Side-chain recognition between a minibinder and a bacterial Cache domain

The surface covered by the binder lay on a bacterial single Cache domain-containing protein, where helical segments, strands and their adjoining loops came together. A 79-residue minibinder met it mainly with the face of a β-sheet.

Target sequence: MKDLVKKQVDEIVAALDAGKKPEDFADAAQKDPYVFIMEAGGKLLVHPTLVGESLKDKAGPVYDEVAKGTPEGAYVRYEWGGANKCTYSRKTKSGLIVGCGYNE

Starting binder sequence: GSIFEVLKRLLKLASKKVIEEGNTLIVRAKDLKGVKLSVLEDRYGYNISADKEYVSLSKKDWIVTFDETKEEYRFTKKQ

The predicted pose of the binder on its target:
């Protein structure tokens, strides 16, 4: 699972760095495991159900973990939907954060 | 603390009154105060926050609804 989520995030980060827009990845947010894209300030741009919501305002501890994503990528852990989630989080050149996680 | 007690403590941050009926915690819209209560439902559960407190509930163990007629949140722990 770690390699799968990393591959998904790395591909989307590369596409965004090449000029694709977050909305081009709405389909990736409908897969399992799903991809999400967040602004550095916490607004979700791509997510299965939470587009437009602020993760910082609505789930601060989760935002704190996701925001640890670096340009090189990081695995972070938090509770979500009653499960322990391991999410690969990576920052794009423009400062967006791309994440994809699996339940441990 | 149990998840039930953690949730109850969180709800008291957002509401003047938290009603407990058996396995159900109830927060009426009229009792909400300045601290915002956030209830985020996803595919597998609910992510509840108020201020800096956060609890994540599984749909296997919990039912969380908003009753439009009574204008209240209901957080029920399944038996």
């Amino acid at each position: 699972m770690k390699d799968l989520v990393k591959k998904q995030v790395d591909e989307i980060v590369a596409a965004l760095d090449a000029g694709k827009k977050p909305e081009d990845f709405a389909d990736a947010a409908q897969k399992d495991p799903y991809v999400f894209i967040m602004e550095a300030g916490g607004k979700l741009l791509v997510h299965p159900t939470l587009v437009g919501e602020s993760l910082k305002d609505k789930a601060g501890p989760v935002y704190d973990e996701v925001a640890k994503g670096t340009p090189e990528g990081a695995y972070v852990r938090y509770e979500w939907g009653g499960a322990n989630k391991c999410t690969y989080s990576r920052k794009t050149k423009s400062g967006l954060i791309v994440g994809c996680g699996y339940n441990e | 603390g149990s998840i039930f007690e953690v949730l109850k403590r969180l709800l008291k941050l957002a509401s003047k009154k938290v009603i407990e009926e058996g396995n159900t915690l109830i927060v009426r819209a009229k009792d909400l105060k300045g601290v915002k209560l956030s209830v985020l439902e996803d595919r597998y559960g609910y992510n509840i926050s108020a201020d800096k407190e956060y609890v994540s509930l599984s749909k296997k163990d919990w039912i969380v609804t908003f009753d439009e007629t009574k204008e209240e949140y209901r957080f029920t722990k399944k038996q």

All structures and outcomes here came from computational prediction of the interface, and none was tested by experiment. Each mutant was made from, and compared with, the best binder so far, called the parent sequence. Substitutions were always in the binder and were carried forward only where stated.

1. Serine 49 to threonine altered a strand residue that hydrogen-bonded to the backbone of target Lys58. The mutant came out behind in the prediction. It could not be placed reliably on the target; in this background, the added methyl group may have disturbed the bond's geometry.

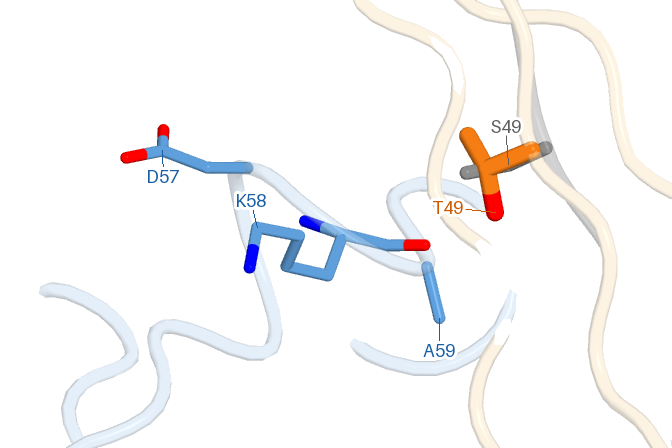
Serine 49 (gray) to threonine (orange), overlaid on the parent pose near target Asp57, Lys58 and Ala59 (blue). The close-ups each come from a single predicted structure, whose polar contacts are dashed; a bond that most other predictions lack is treated as absent in the text.

2. Aspartate 42 to serine shortened a strand residue that lay against target Trp80 and hydrogen-bonded to it. A large predicted loss followed. No dependable binding mode emerged, and serine perhaps lacked the reach and charge to engage the indole NH.

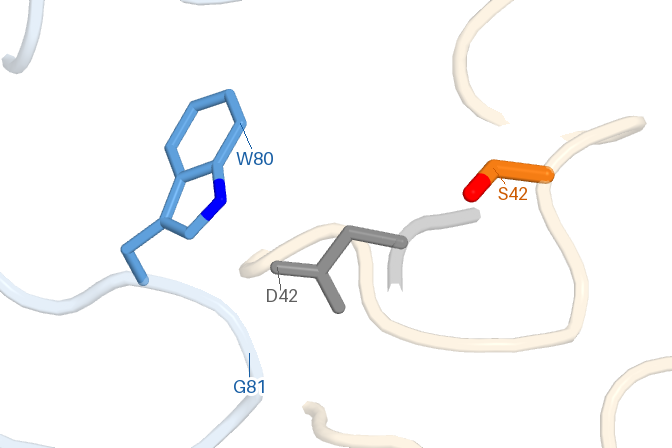
Aspartate 42 to serine, overlaid on the parent pose beside target Trp80 and Gly81.

3. Serine 56 to arginine changed a strand residue that rested on target Glu79 and Trp80 and hydrogen-bonded to the backbone of Gly81 and Gly82. This was predicted to diminish binding greatly. The complex became uncertain, plausibly because arginine could not fit a niche suited to a small hydroxyl.

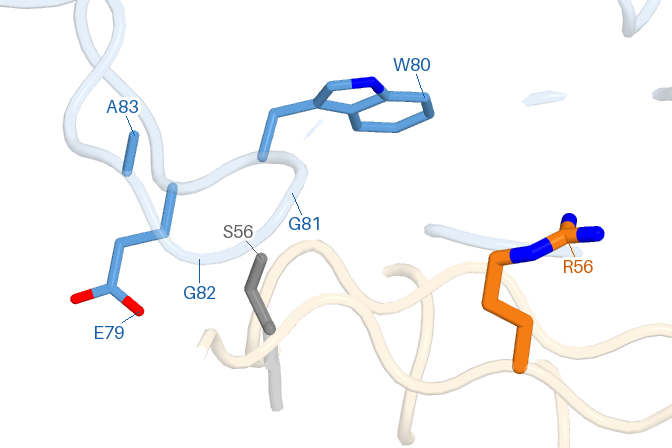
Serine 56 to arginine, overlaid on the parent pose along target Glu79 to Ala83.

4. Valine 6 to lysine replaced a helix residue with no lasting target contact. The mutant came out ahead in the prediction and became the parent sequence. Lys6 only grazed target Glu79, though their opposite charges may have helped. Elsewhere, binder Ser38 bonded to the backbone of target Asp57, binder Asp42 and Asn47 met target Leu50 and Ala59 respectively, and binder Asn47 and Ser49 lost their bonds to the target backbone.

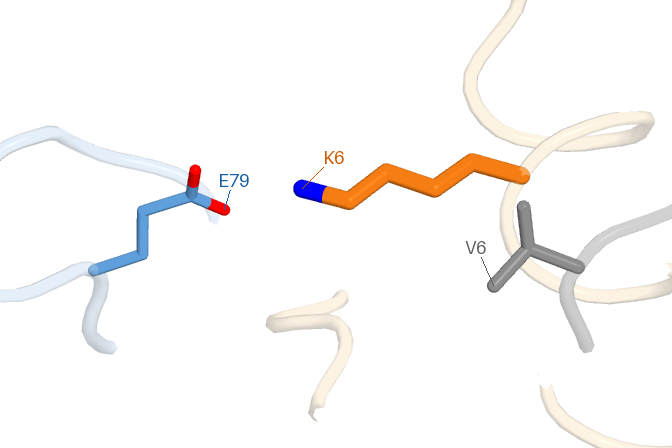
Valine 6 to lysine, with target Glu79.

5. Asparagine 47 to leucine was paired with serine 56 to alanine. The asparagine had lain against target Ala59 and Trp80, while the serine bonded to the target backbone from Trp80 to Gly82. By the model, the mutant was far less likely to bind. Its placement was unresolved; losing the hydroxyl was a plausible cause, but neither substitution was tested alone.

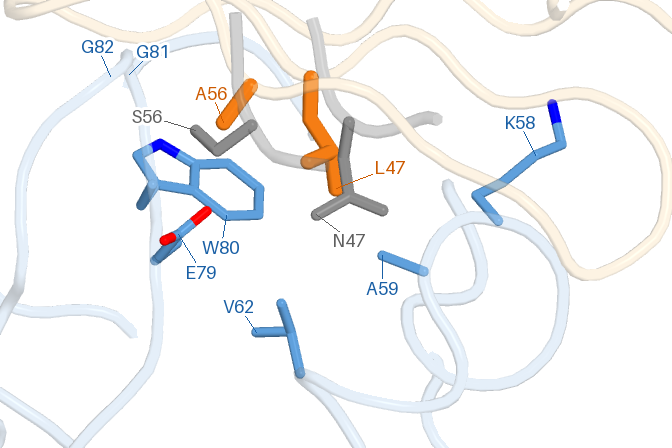
Asparagine 47 to leucine and serine 56 to alanine, near target Ala59 and Glu79 to Gly82.

6. Serine 49 to threonine was tried again, now that the serine only brushed target Lys58, Ala59 and Pro61. The result was a large predicted gain, and the substitution was kept. Thr49 settled against target Pro61, while binder Ser38 lost its bond to target Asp57 and binder Asn47 left target Ala59. With no hydrogen bond left to disturb at position 49, the methyl group probably supplied useful nonpolar contact. The same substitution thus had opposite effects in two backgrounds.

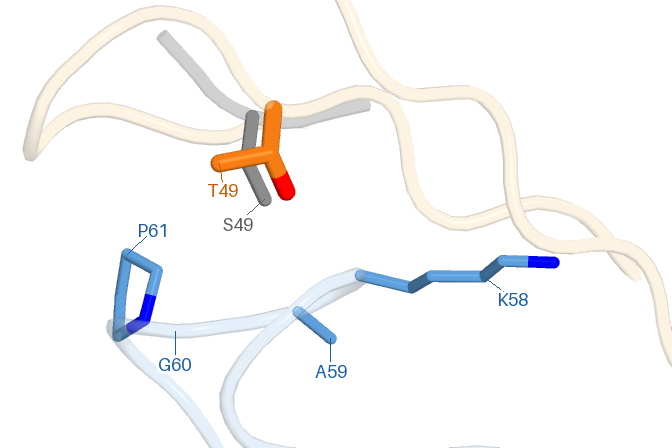
Serine 49 to threonine, beside target Lys58 to Pro61.

7. Leucine 57 to glutamine changed a strand residue in light contact with target Gly81 and Gly82. The mutant fell far behind in the prediction. Its contacts were unchanged and offered no explanation; leucine may have supported the binder's own fold.

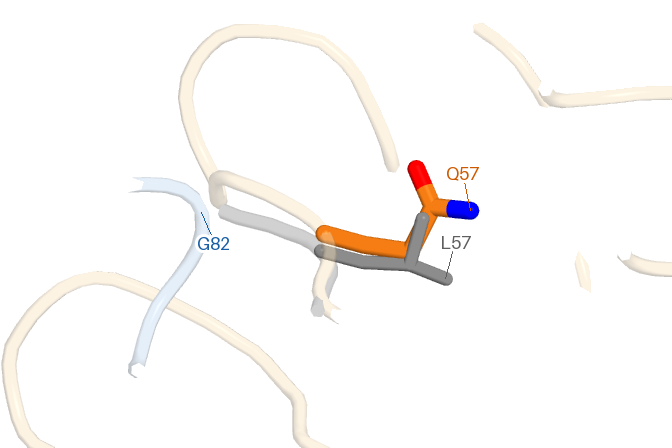
Leucine 57 to glutamine, with target Gly82.

8. Leucine 57 to isoleucine placed an isomer beside the same two target glycines. It was predicted to diminish binding sharply. No trustworthy complex resulted, suggesting that leucine's shape mattered as well as its hydrophobicity.

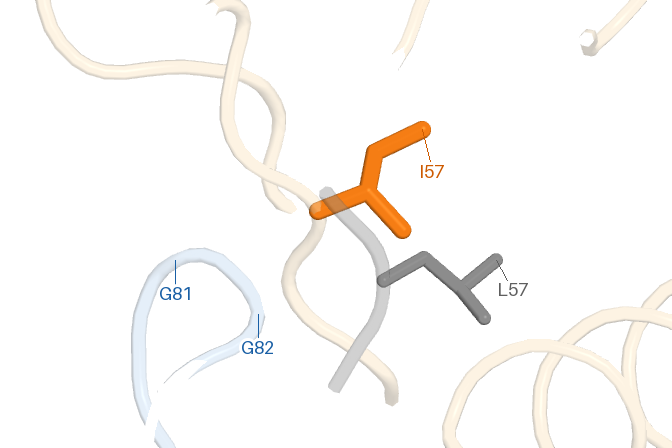
Leucine 57 to isoleucine, with target Gly81 and Gly82.

9. Tyrosine 46 to phenylalanine, in a strand, accompanied aspartate 51 to glycine, in a loop. Neither original residue touched the target consistently. Predicted binding was about the same, and the pair was not kept. Phe46 stayed clear of the interface and Gly51 merely skimmed target Pro61, consistent with peripheral roles.

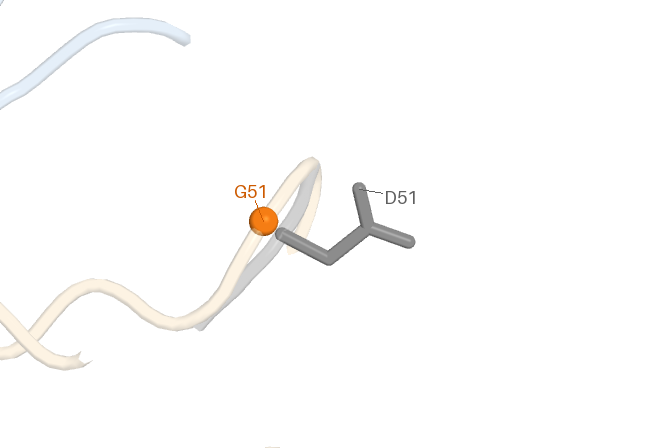
Aspartate 51 to glycine, with no target residue near enough to draw.

10. Lysine 6 to arginine came with asparagine 47 to threonine. The lysine by now formed a salt bridge with target Glu79, and the asparagine leaned on target Trp80. The pair was predicted to boost binding and entered the parent sequence. Arg6 kept the bridge, while Thr47 lay against target Ala59. Either the broader charged group or the new packing could have been responsible.

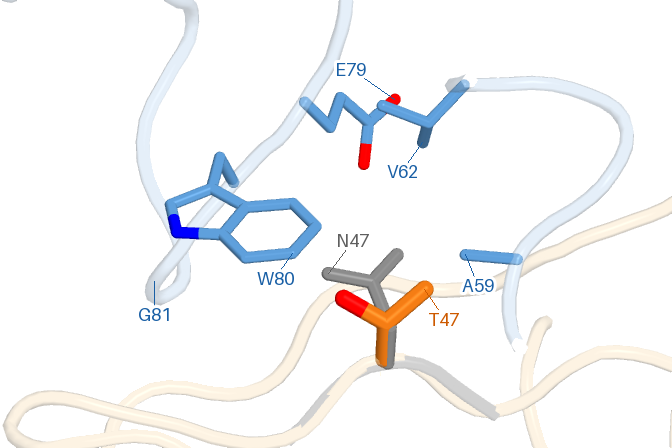
Asparagine 47 to threonine, among target Ala59, Val62 and Trp80.

11. Aspartate 42 to methionine was combined with arginine 43 to histidine. The aspartate had touched target Leu50 and bonded to Trp80; the arginine, in a loop, had bonded to target Gln30 and rested on Thr49. The predicted loss was large. The model found no convincing arrangement, possibly for want of the carboxylate, although the two effects could not be separated.

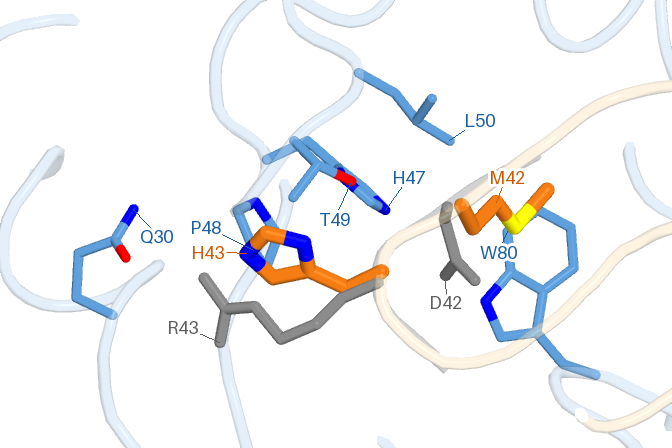
Aspartate 42 to methionine and arginine 43 to histidine, overlaid on the parent pose near target Gln30, Thr49, Leu50 and Trp80.

12. Arginine 6 to isoleucine replaced the salt-bridge partner of target Glu79. The model made this mutant much less likely to bind. Its position on the target was uncertain. Like the original valine, isoleucine offered no positive charge, which this site appeared to favor.

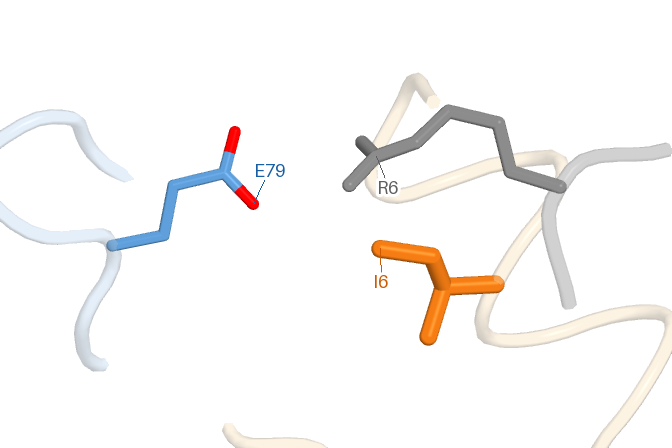
Arginine 6 to isoleucine, with target Glu79.

13. Arginine 43 to serine shortened the loop residue that met target Gln30 and Thr49. The mutant came out far behind in the prediction. Ser43 lost the hydrogen bond and scarcely reached Thr49, while binder Leu40 gained contact with target Trp80. The missing bond, length or charge might each have contributed.

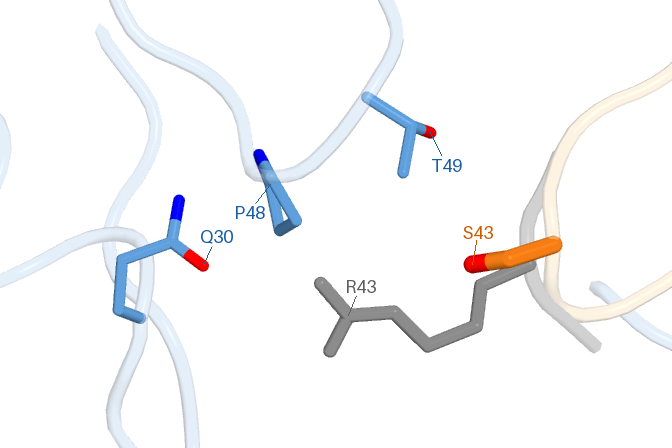
Arginine 43 to serine, near target Gln30, Pro48 and Thr49.

14. Serine 58 to alanine altered a strand residue at the fringe of target Gly81 and Gly82. The prediction was essentially level, and the parent sequence stood. Alanine made the same faint contacts, so the hydroxyl seemed dispensable.

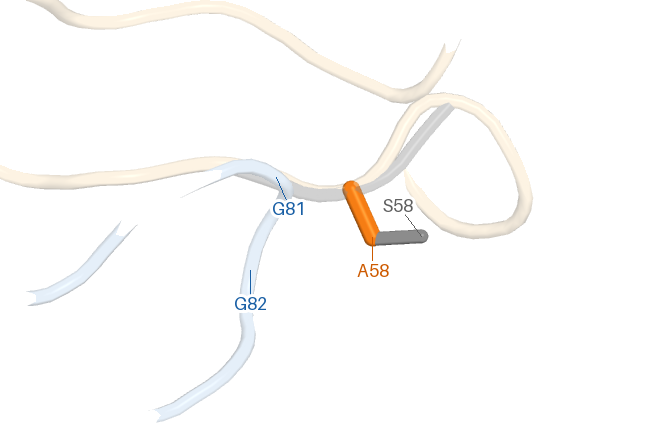
Serine 58 to alanine, with target Gly81 and Gly82.

15. Arginine 43 to lysine exchanged the basic group that bonded to target Gln30 and lay on Thr49. Predicted binding hardly changed, and arginine was retained. Like serine, lysine lost the bond and only brushed Thr49, implying that length or positive charge counted for more than that bond.

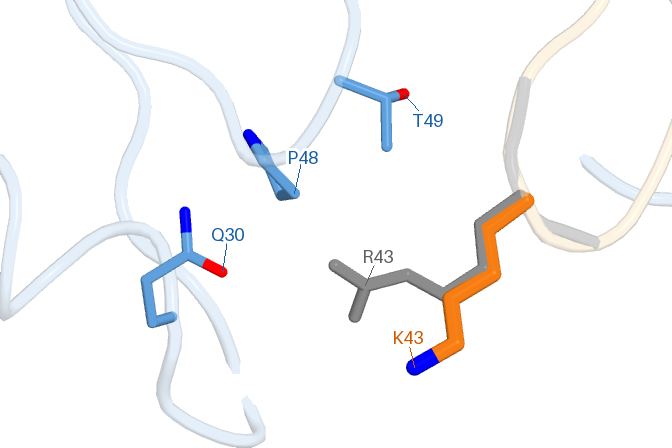
Arginine 43 to lysine, near target Gln30, Pro48 and Thr49.

16. Aspartate 42 to asparagine put an amide in place of the carboxylate that touched target Leu50 and bonded to Trp80. This brought a large predicted loss. Asn42 still lay against Trp80 but lost both the bond and the Leu50 contact, while binder Ser38 bonded to the backbone of target Lys58. Since size was nearly conserved, the carboxylate, a stronger hydrogen-bond acceptor, was probably what mattered.

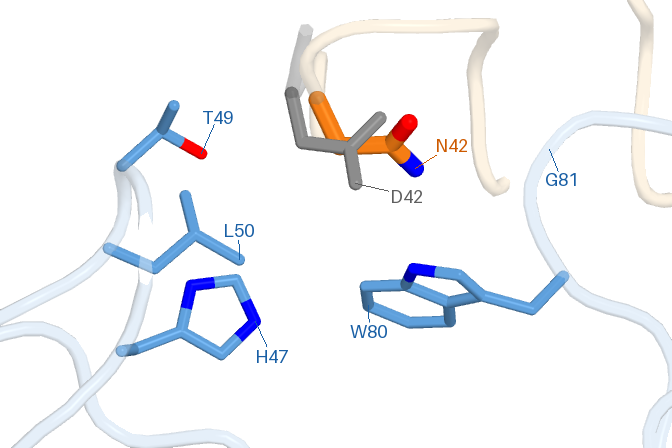
Aspartate 42 to asparagine, among target His47, Leu50 and Trp80.

17. Tyrosine 54 to phenylalanine changed a strand residue that covered target Pro61, Val62 and Glu79 and bonded to the Glu79 backbone. The substitution was predicted to diminish binding markedly. No reliable complex was obtained. The hydroxyl, the only group removed, had presumably anchored the ring.

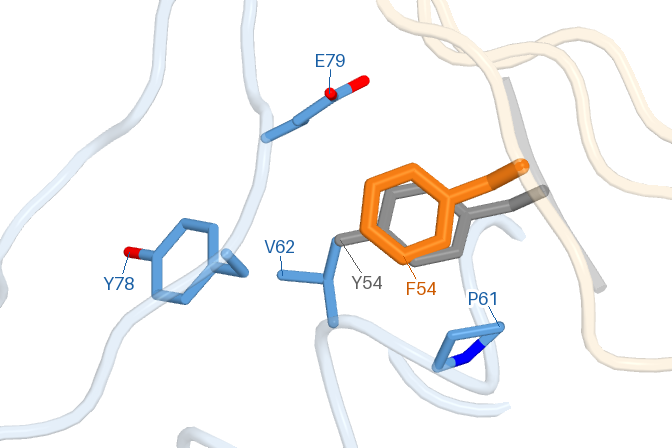
Tyrosine 54 to phenylalanine, with target Pro61, Val62, Tyr78 and Glu79.

18. Leucine 40 to alanine was made together with tyrosine 44 to asparagine. The leucine had pressed on target Leu50 and Lys58 from a strand, and the tyrosine grazed target Gly81 from a loop. In the prediction, the mutant finished far behind. Ala40 kept only a faint contact with Lys58, Asn44 still grazed Gly81, and binder Thr47 met target Trp80. Lost leucine packing was a likely cause, though not an isolated one.

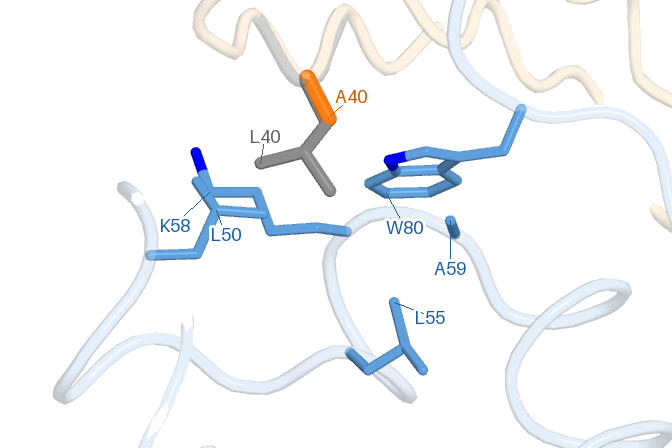
Leucine 40 to alanine, among target Leu50, Leu55 and Lys58.

19. Tyrosine 44 to glutamate replaced the loop residue that lightly touched target Gly81. By the model, this mutant was more likely to bind, and it was kept. Glu44 hydrogen-bonded to target Tyr34 and Trp80 and formed a salt bridge with Lys85, while binder Arg43 came to rest on target Pro48. The carboxylate apparently complemented a cluster of donors that tyrosine had left unused.

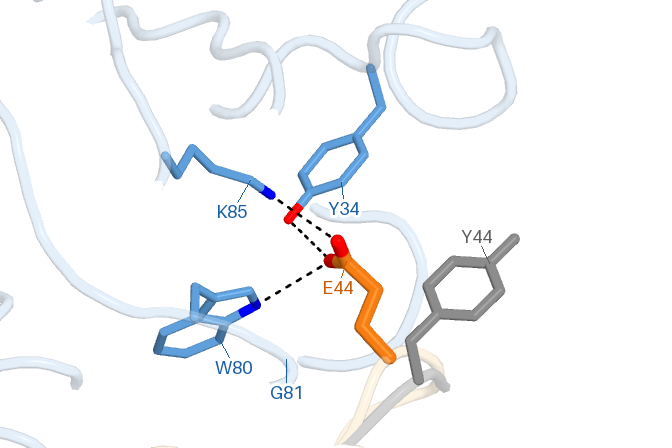
Tyrosine 44 to glutamate, with target Tyr34, Trp80, Gly81 and Lys85.

This last mutant was the best overall and came out far ahead of the start in the prediction, with a confidently modelled interface. It carried valine 6 to arginine, tyrosine 44 to glutamate, asparagine 47 to threonine and serine 49 to threonine.

Final binder sequence: GSIFERLKRLLKLASKKVIEEGNTLIVRAKDLKGVKLSVLEDREGYTITADKEYVSLSKKDWIVTFDETKEEYRFTKKQ

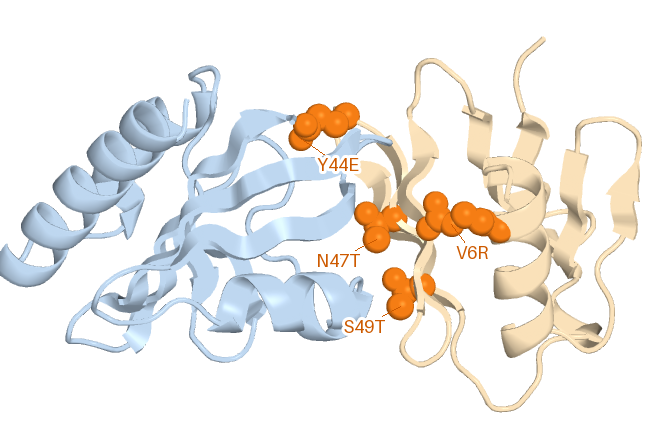
The final complex, with the target pale blue, the binder pale orange and side chains that differ from the start as orange spheres.

The predictions favored a binder that surrounded target Trp80 and its neighbors with well-matched polar groups: carboxylates at binder positions 42 and 44, and the hydroxyls of Tyr54 and Ser56 directed at the target backbone. They also favored a positive charge at binder position 6, opposite target Glu79, and a long basic side chain at 43. Binder Leu40, Thr47 and Thr49 supplied packing against target Leu50, Ala59 and Pro61 respectively, although the value of Thr49 depended on its background.

The changes to avoid, by the model, were neutralizing binder Asp42, removing the Tyr54 hydroxyl, placing a bulky residue at 56 or a nonpolar one at 6, cutting back Arg43 and probably Leu40, and replacing Leu57 despite its sparse contacts. Binder positions 46, 51 and 58 tolerated the substitutions tried.